An aspartate at the end of a helix, faced by three antibody arginines, is the most distinctive residue of this site on Fumarase D. All structures and binding outcomes described here are computational predictions, and none has been measured.

The target sequence was: MGNRTKEDELYREMCRVVGKVVLEMRDLGQEPKHIVIAGVLRTALANKRIQRSELEKQAMETVINALVK

The starting antibody Fv was: VH: EVQLQQSGAELVRPGASVKLSCTASGFTFTKYFMHWVKQRPEQGLEWIGRIRPSDGNTRYAPKFQDKATITADTSSNTAYLQLSSLTSEDTAVYYCTRMGPGYSGDSFYWGQGTTLTVSS VL: DIQMTQTTSSLSASLGDRVTISCRASQDIANVLNWYQQKPDGTVKLLIYYASNLQSGVPSRFSGSGSGTDYSLTISNLEQEDIATYFCQQFFSYPFTFGGGTKVEIK

The predicted pose of the binder on its target:
Amino acid sequence: MGNRTKEDELYREMCRVVGKVVLEMRDLGQEPKHIVIAGVLRTALANKRIQRSELEKQAMETVINALVK
Amino acid sequence: EVQLQQSGAELVRPGASVKLSCTASGFTFTKYFMHWVKQRPEQGLEWIGRIRPSDGNTRYAPKFQDKATITADTSSNTAYLQLSSLTSEDTAVYYCTRMGPGYSGDSFYWGQGTTLTVSS
Amino acid sequence: DIQMTQTTSSLSASLGDRVTISCRASQDIANVLNWYQQKPDGTVKLLIYYASNLQSGVPSRFSGSGSGTDYSLTISNLEQEDIATYFCQQFFSYPFTFGGGTKVEIK
């Protein structure tokens, strides 16, 4: 139960993170090309002033890796 | 061919208002964002703000929020920049630009510029 | 606000030279940056979009590179028609800001 529940939580967090970035990019007039999404996420992770849960950090990292291979 | 045709030069007095226009052709006006940029020799290029013509949503740089009003008329494919309470600081060349969305050079076009002179 | 810095405001070079113009952002902008050419008559034209993509119709002697905070525009073989002022602009976040410009002169 723990591993499947944690994988479901991670997947949901990955979806939330991607959705938030894409909607923000839309407001900025940026095209949500995979390279740009990954760049936005890397930039956000590097900002040490933002506190994030370990789940959010892991979701962001997993999305970056999935988008750039 | 994408074209952004801007209105002609303006000479106005301090305290007045002016409305500059930018008429778009060669693309679907409501699919792109229209931006305004101010250029003065000593201040360089300054982004004023943008409008999303599909719903009229606007964003402004903080220093222009009380100076500029951006509107769009989708029936005439025209974006407008209204500047209020004019001072000598408003003397500049004003450009309209198309910026995004899209991952191509087609997303970034500039009009020819409009010279505004504010003189007593 | 993201500050864009072009430390060289003006440079002189000979025809045929390789010219590199620098632009630095005050934070990572994820390659969300354009390069523009402004001719003396005020005409502005896109050269490079998203840091490294050459716009259609722009000569191949122009190229863009960089990542994170440091970006550059290179003219590999300077020609007379390249006399202009070159600006970078970030569109990573509002307000969209420009570098101060680099004027390129011959000789």
């Amino acid at each position: 139960m723990g591993n499947r529940t944690k994988e479901d939580e991670l997947y949901r967090e990955m979806c939330r993170v991607v959705g938030k970035v894409v909607l923000e990019m839309r407001d900025l007039g940026q095209e949500p090309k995979h390279i740009v999404i990954a760049g936005v996420l890397r930039t956000a992770l590097a900002n040490k002033r933002i506190q994030r849960s370990e789940l959010e950090k892991q979701a962001m990292e997993t999305v970056i890796n999935a988008l750039v291979k | 061919e994408v074209q952004l045709q801007q209105s002609g030069a303006e000479l106005v007095r301090p305290g007045a208002s002016v409305k500059l226009s930018c008429t778009a052709s060669g693309f679907t006006f409501t699919k792109y964002f229209m931006h305004w940029v101010k250029q003065r020799p000593e201040q360089g290029l300054e982004w004023i703000g943008r409008i999303r013509p599909s719903d009229g949503n606007t964003r402004y740089a903080p220093k222009f929020q009380d100076k500029a009003t951006i509107t769009a008329d989708t029936s005439s494919n025209t974006a407008y920049l209204q500047l209020s309470s004019l001072t000598s600081e408003d003397t500049a060349v004003y450009y309209c630009t198309r910026m995004g969305p899209g991952y191509s050079g087609d997303s970034f076009y500039w009009g020819q510029g409009t010279t505004l002179t504010v003189s007593s | 606000d993201i500050q864009m810095t072009q430390t060289t405001s003006s440079l002189s070079a000979s025809l045929g030279d390789r010219v590199t113009i620098s632009c630095r952002a005050s934070q990572d902008i994820a390659n969300v940056l354009n390069w523009y050419q402004q001719k003396p008559d005020g005409t502005v034209k896109l050269l490079i979009y998203y840091a490294s993509n050459l716009q259609s119709g722009v000569p191949s002697r122009f190229s863009g590179s960089g990542s994170g905070t440091d970006y550059s525009l290179t003219i590999s073989n300077l020609e007379q028609e390249d006399i202009a002022t070159y600006f970078c602009q970030q569109f990573f976040s509002y307000p969209f800001t420009f570098g101060g410009g680099t004027k390129v002169e011959i000789k």

Numbering runs sequentially along each chain. Antibody residues are marked heavy or light, and all others belong to the target.

That aspartate, Asp27, formed salt bridges with heavy Arg50, Arg52 and Arg59. Beyond it, Leu28 and the loop from Gly29 to Glu31 offered both packing surface and hydrogen-bonding groups. A helix carrying Val36, Gly39, Val40 and Thr43 lay mainly against the light chain.

The first mutant, heavy P101F in CDR-H3 with light A30F in CDR-L1, was predicted to be deleterious. The original residues had rested against Gly29 and Gly39, respectively, and the mutant could not be placed reliably. Glycine lets a partner approach closely, so there may have been too little room for phenylalanine.

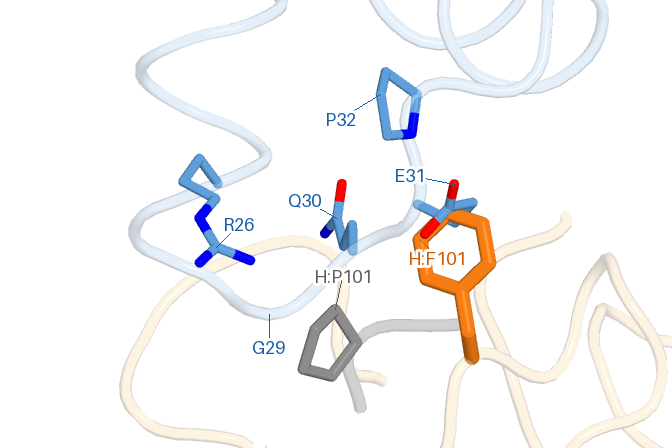
Heavy P101F is overlaid on the earlier pose near Gly29 and Gln30, with the old side chain gray, the new one orange and target residues blue. Each close-up shows one of several predicted models, with close polar atoms joined by dashes; the text counts only contacts that most of the models share.

Heavy Y103R in CDR-H3 with light Y50R in CDR-L2 was predicted to weaken binding greatly. Both tyrosines had touched Val36; heavy Tyr103 also met Glu31 and Lys33, while light Tyr50 hydrogen-bonded to the Glu31 backbone. No dependable complex emerged. Two positive charges may sit poorly beside a valine and a lysine.

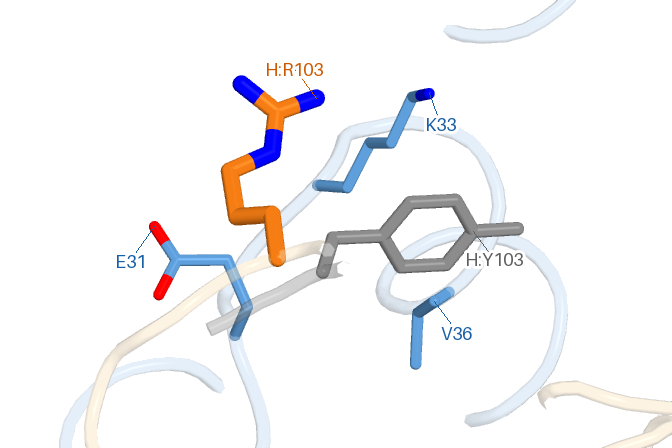
Heavy Y103R is overlaid on the earlier pose beside Glu31, Lys33 and Val36.

Heavy Y103K alone was predicted to be beneficial and became the current lead. The ring's packing gave way to a backbone hydrogen bond with Glu31, while hydrogen bonds from heavy Gly102 to Glu31 and heavy Arg50 to Asp27 disappeared. Lysine may complement the nearby glutamate, although no salt bridge appeared.

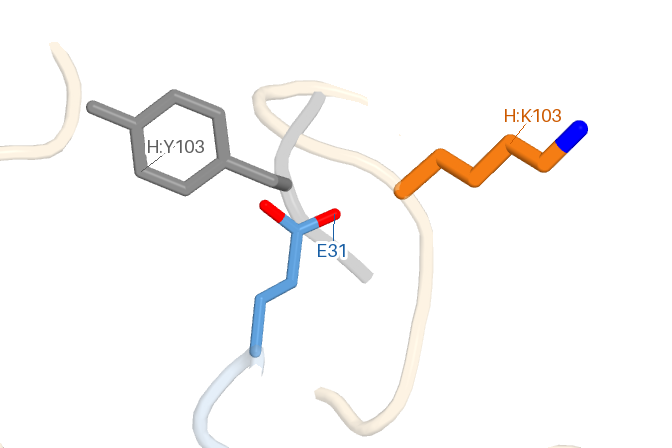
Heavy Y103K is shown beside Glu31, with the old binder superimposed on the new pose.

Light Y50L with light Y94F in CDR-L3 was predicted to be severely damaging. These changes removed hydroxyls from tyrosines that had bonded to the backbones of Glu31 and Asp27, respectively, and the binding position became uncertain. Either loss could leave a target backbone group without a polar partner.

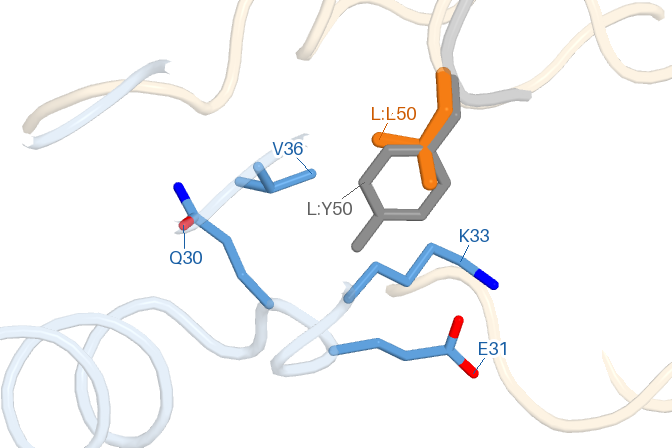
Light Y50L is overlaid on the earlier pose near Glu31 and Val36.

The modelled interface deteriorated sharply with heavy G102W and the reversion heavy K103Y. Heavy Gly102 had only grazed Glu31, while heavy Lys103 bonded to it through the backbone. The mutant found no convincing fit, perhaps because tryptophan crowded the loop or because the lysine's advantage was lost.

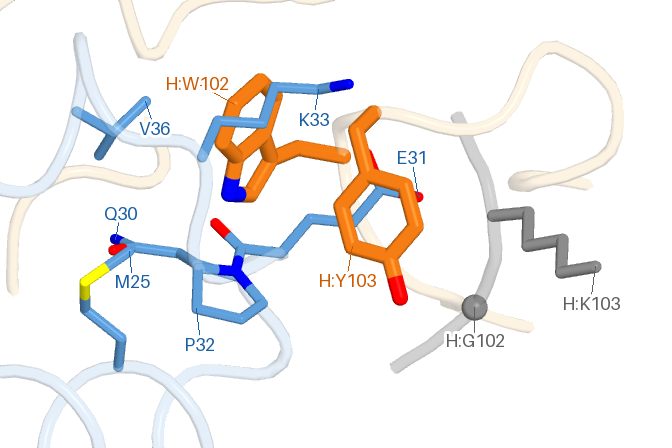
Heavy G102W and K103Y are overlaid on the earlier pose near Glu31, Pro32 and Lys33.

Heavy F33L in CDR-H1 and light V32I in CDR-L1 were together predicted to be advantageous, and both were kept. Heavy Phe33 had pressed against Asp27 and Gly29, whereas leucine only skimmed that stretch. Light Ile32 retained the valine's contacts with Gln30 and Val36, possibly filling the space better, and light Asp28 regained packing and a hydrogen bond with Thr43. Neither change can be credited alone.

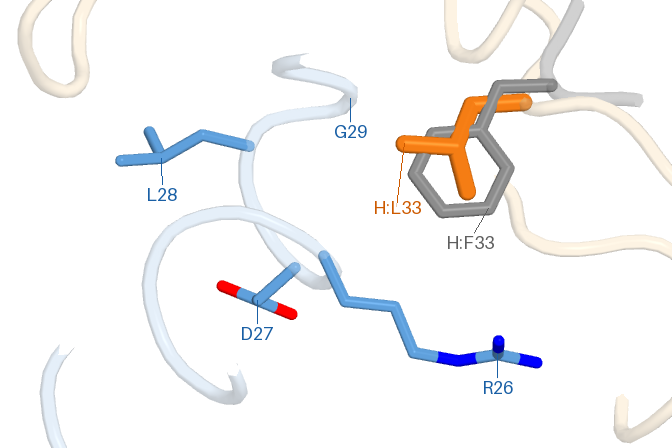
Heavy F33L is shown beside Arg26, Asp27, Leu28 and Gly29.

Light F91R in CDR-L3 was predicted to be strongly deleterious. Arginine kept the backbone hydrogen bond to Gln30 and added a bond to the Leu28 backbone, but lost the ring's packing against Gln30. Light Phe92 also lost its bond to Gln30, and heavy Pro101 its packing against Gly29. The new bond apparently could not repay this disturbance.

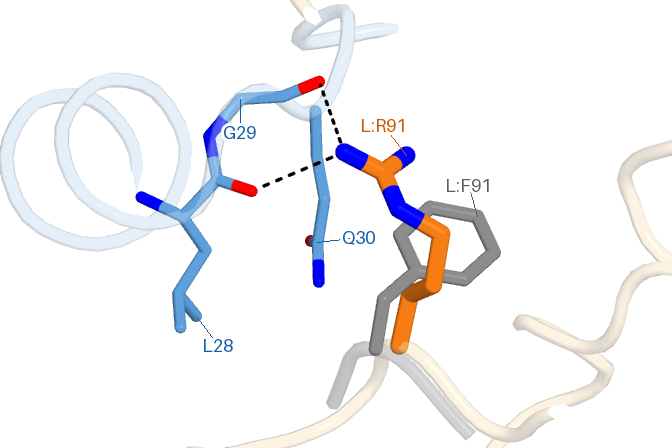
Light F91R is shown with Leu28, Gly29 and Gln30.

Pairing heavy G100Y in CDR-H3 with light I32V was predicted to weaken binding markedly. Heavy Gly100 had lain just within reach of Gly29, and light Ile32 against Gln30 and Val36. With no trustworthy complex, crowding by tyrosine and looser packing by valine both remained possible causes.

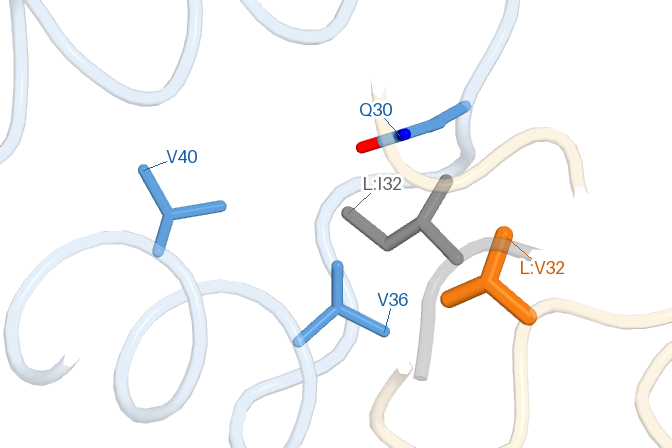
Light I32V is shown near Gln30, Val36 and Val40.

Light I32S with light Y94I was predicted to be highly damaging. Serine offered less surface for Gln30 and Val36, and isoleucine lacked the ring and hydroxyl that light Tyr94 had presented to Asp27 and Leu28. Those losses may explain why no reliable arrangement emerged.

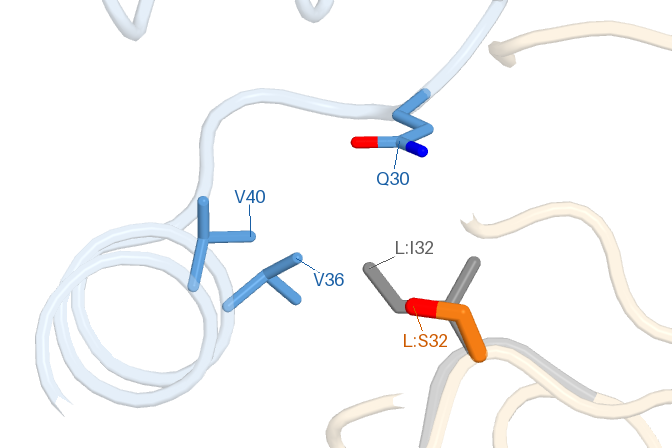
Light I32S is overlaid on the earlier pose near Gln30, Val36 and Val40.

With light D28A in CDR-L1, the modelled interface improved, and the change joined the current lead. Aspartate had packed against Thr43 and hydrogen-bonded to it, whereas alanine hardly reached it. The contacts do not explain the gain, though stripping water from a carboxylate can cost more than its hydrogen bond returns.

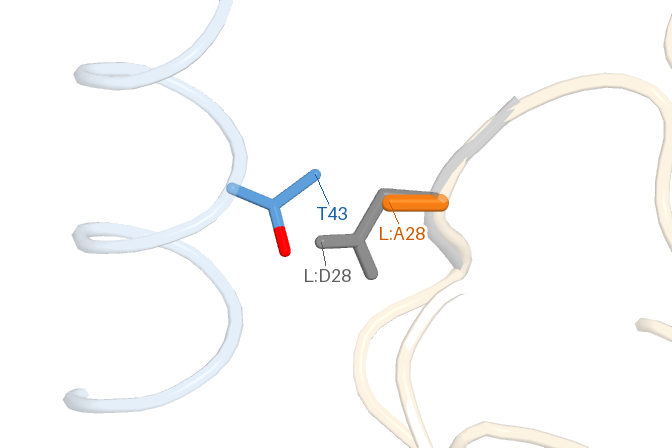
Light D28A is shown beside Thr43.

Two reversions, heavy K103Y and light A28D, were predicted to be very deleterious. Heavy Lys103 and light Ala28 had only brushed Glu31 and Thr43, respectively, yet the mutant could not be positioned with confidence. Such faint contacts offered no clear explanation.

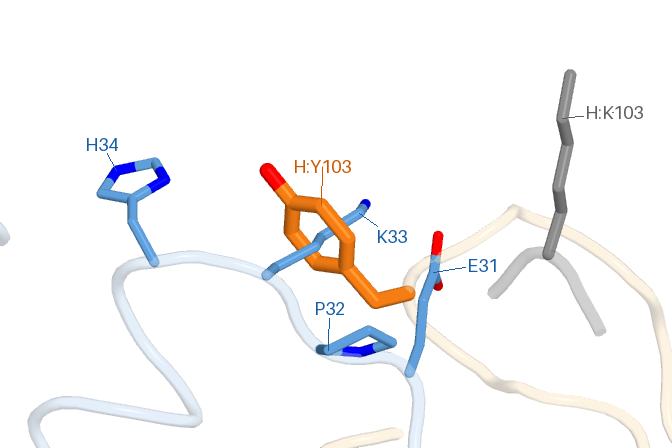
Heavy K103Y is overlaid on the earlier pose near Glu31, Lys33 and His34.

Heavy K103R with light F96W in CDR-L3 made the modelled interface deteriorate greatly. Heavy Lys103 had made glancing contact with Glu31, and light Phe96 had leaned on Leu28; the new contacts were uncertain. Charge and aromatic character were conserved, suggesting a problem of size or shape.

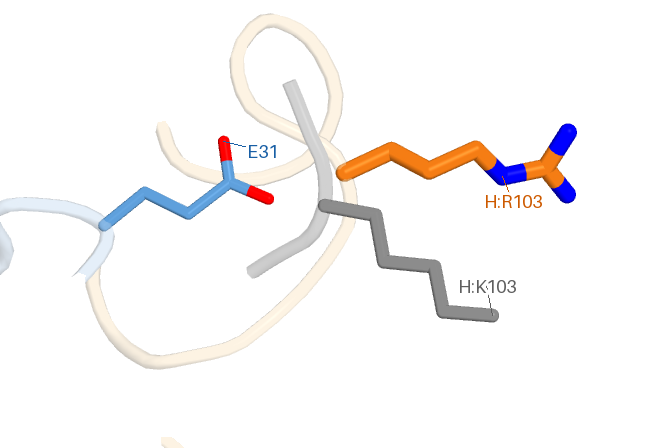
Heavy K103R is shown beside Glu31.

Heavy G100V with light A30G was predicted to weaken binding substantially. One change added a branched side chain near Gly29, and the other removed the methyl group of the alanine resting on Gly39. No credible fit was found, perhaps because close approaches to glycine tolerate neither crowding nor gaps.

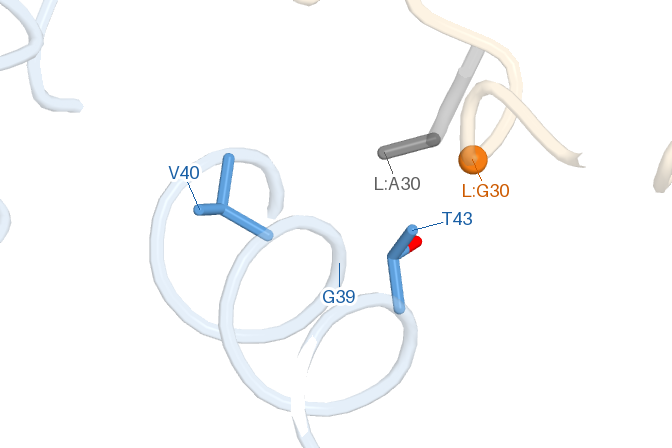
Light A30G is overlaid on the earlier pose near Gly39, Val40 and Thr43.

Heavy P101S with light Y50Q was predicted to be severely damaging. Serine lost the proline's packing against Gly29, and glutamine kept neither the tyrosine's bond to Glu31 nor its contact with Val36. The antibody shifted: heavy Arg50 and Arg59 lost their salt bridges to Asp27, and heavy Arg50 paired with Glu24 instead.

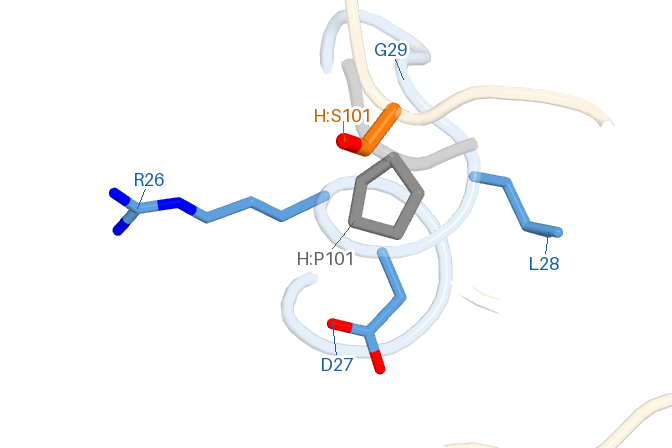
Heavy P101S is shown near Asp27 and Gly29, with the old binder superimposed on the new pose.

The modelled interface deteriorated steeply with light F92H and light S93Q in CDR-L3. Histidine lost the phenylalanine's backbone bond to Gln30 and its packing against Thr43, while glutamine, like serine, scarcely met Leu28. The larger, nonpolar ring may have helped hold the backbone in position.

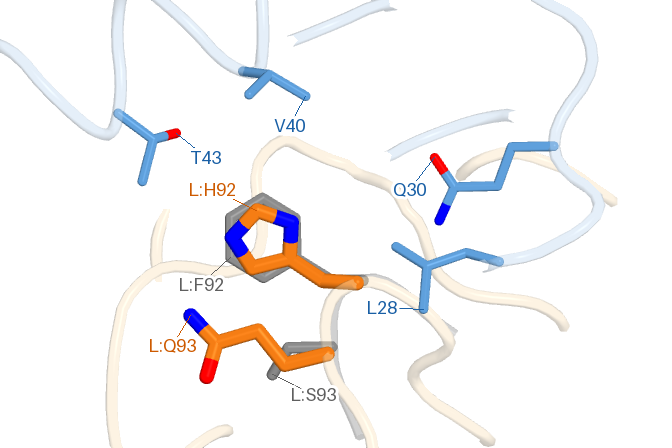
Light F92H and S93Q are shown with Leu28, Gln30, Val40 and Thr43.

Heavy N57S in CDR-H2 with heavy S104G in CDR-H3 was predicted to strengthen binding, and both were carried forward. Heavy Ser57 gave up a marginal contact with Asp27, and heavy Gly104 kept the serine's backbone bond to Glu31. Heavy Arg52 traded its Asp27 salt bridge for packing against Arg26 and a bond to that residue's backbone, despite their like charges. This rearrangement may have helped, but neither change was tested alone.

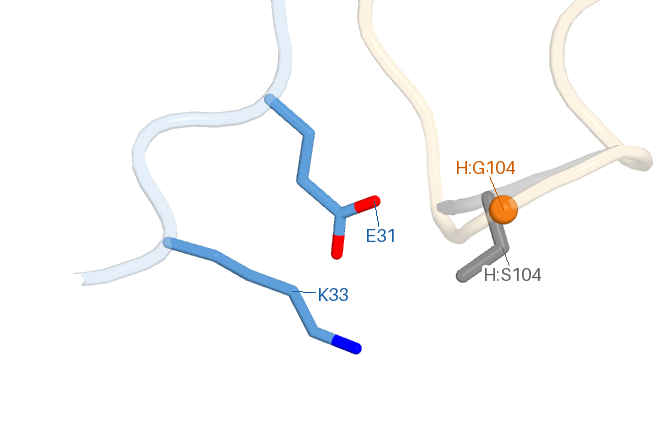
Heavy S104G is shown near Glu31 and Lys33.

Heavy G100A with light I32P was predicted to be strongly deleterious. Alanine still only grazed Gly29, and proline still met Gln30 and Val36. However, heavy Gly104 lost its bond to Glu31 and light Tyr50 its packing against Val36, while heavy Pro101 gained contact with Gln30 and light Phe92 with Val40. Both changes restrict backbone freedom and may have reshaped the loops.

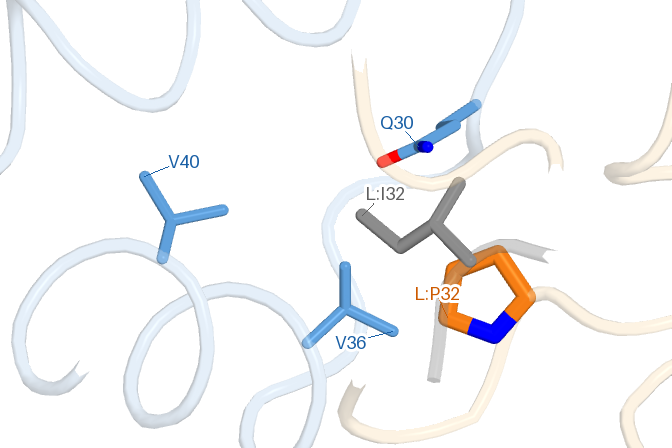
Light I32P is shown with Gln30, Val36 and Val40.

The best design carried heavy F33L, N57S, Y103K and S104G with light D28A and V32I. Its interface was modelled confidently and predicted to be far better than the starting one.

Its sequence was: VH: EVQLQQSGAELVRPGASVKLSCTASGFTFTKYLMHWVKQRPEQGLEWIGRIRPSDGSTRYAPKFQDKATITADTSSNTAYLQLSSLTSEDTAVYYCTRMGPGKGGDSFYWGQGTTLTVSS VL: DIQMTQTTSSLSASLGDRVTISCRASQAIANILNWYQQKPDGTVKLLIYYASNLQSGVPSRFSGSGSGTDYSLTISNLEQEDIATYFCQQFFSYPFTFGGGTKVEIK

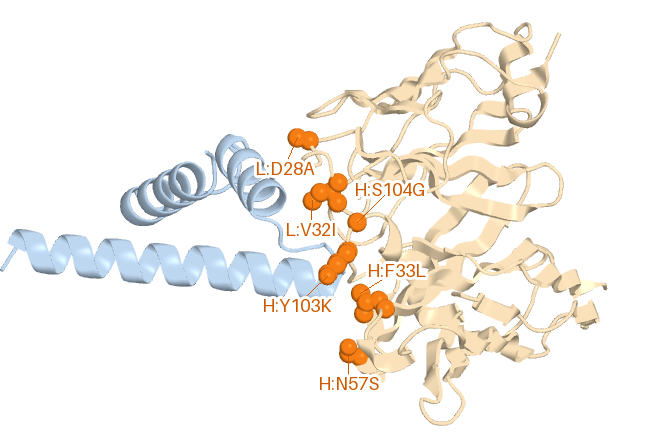
The final complex is shown with the target pale blue, the binder pale orange and the changed side chains as orange spheres.

Overall, the predictions favor positive charge facing Asp27, supplied by heavy Arg50 and Arg59, with heavy Arg52 reaching the Arg26 backbone. They favor aromatic light-chain contacts: light Phe96 on Leu28, light Phe91 on Gln30, light Phe92 on Thr43, and light Tyr50 and Tyr94, which combine packing with hydrogen bonds to the target backbone. Compact heavy Pro101 and light Ala30 suit the target's glycines, and hydrophobic light Ile32 suits Gln30 and Val36. Around this core, the preferred residues are lysine at heavy 103 and alanine at light 28, with heavy Gly104 bonding to Glu31.

The predictions argue against arginine at light 91. More tentatively, because the changes came in pairs, they also argue against adding bulk at heavy 100 to 102, shrinking light 32, or replacing the other light-chain aromatics at the interface.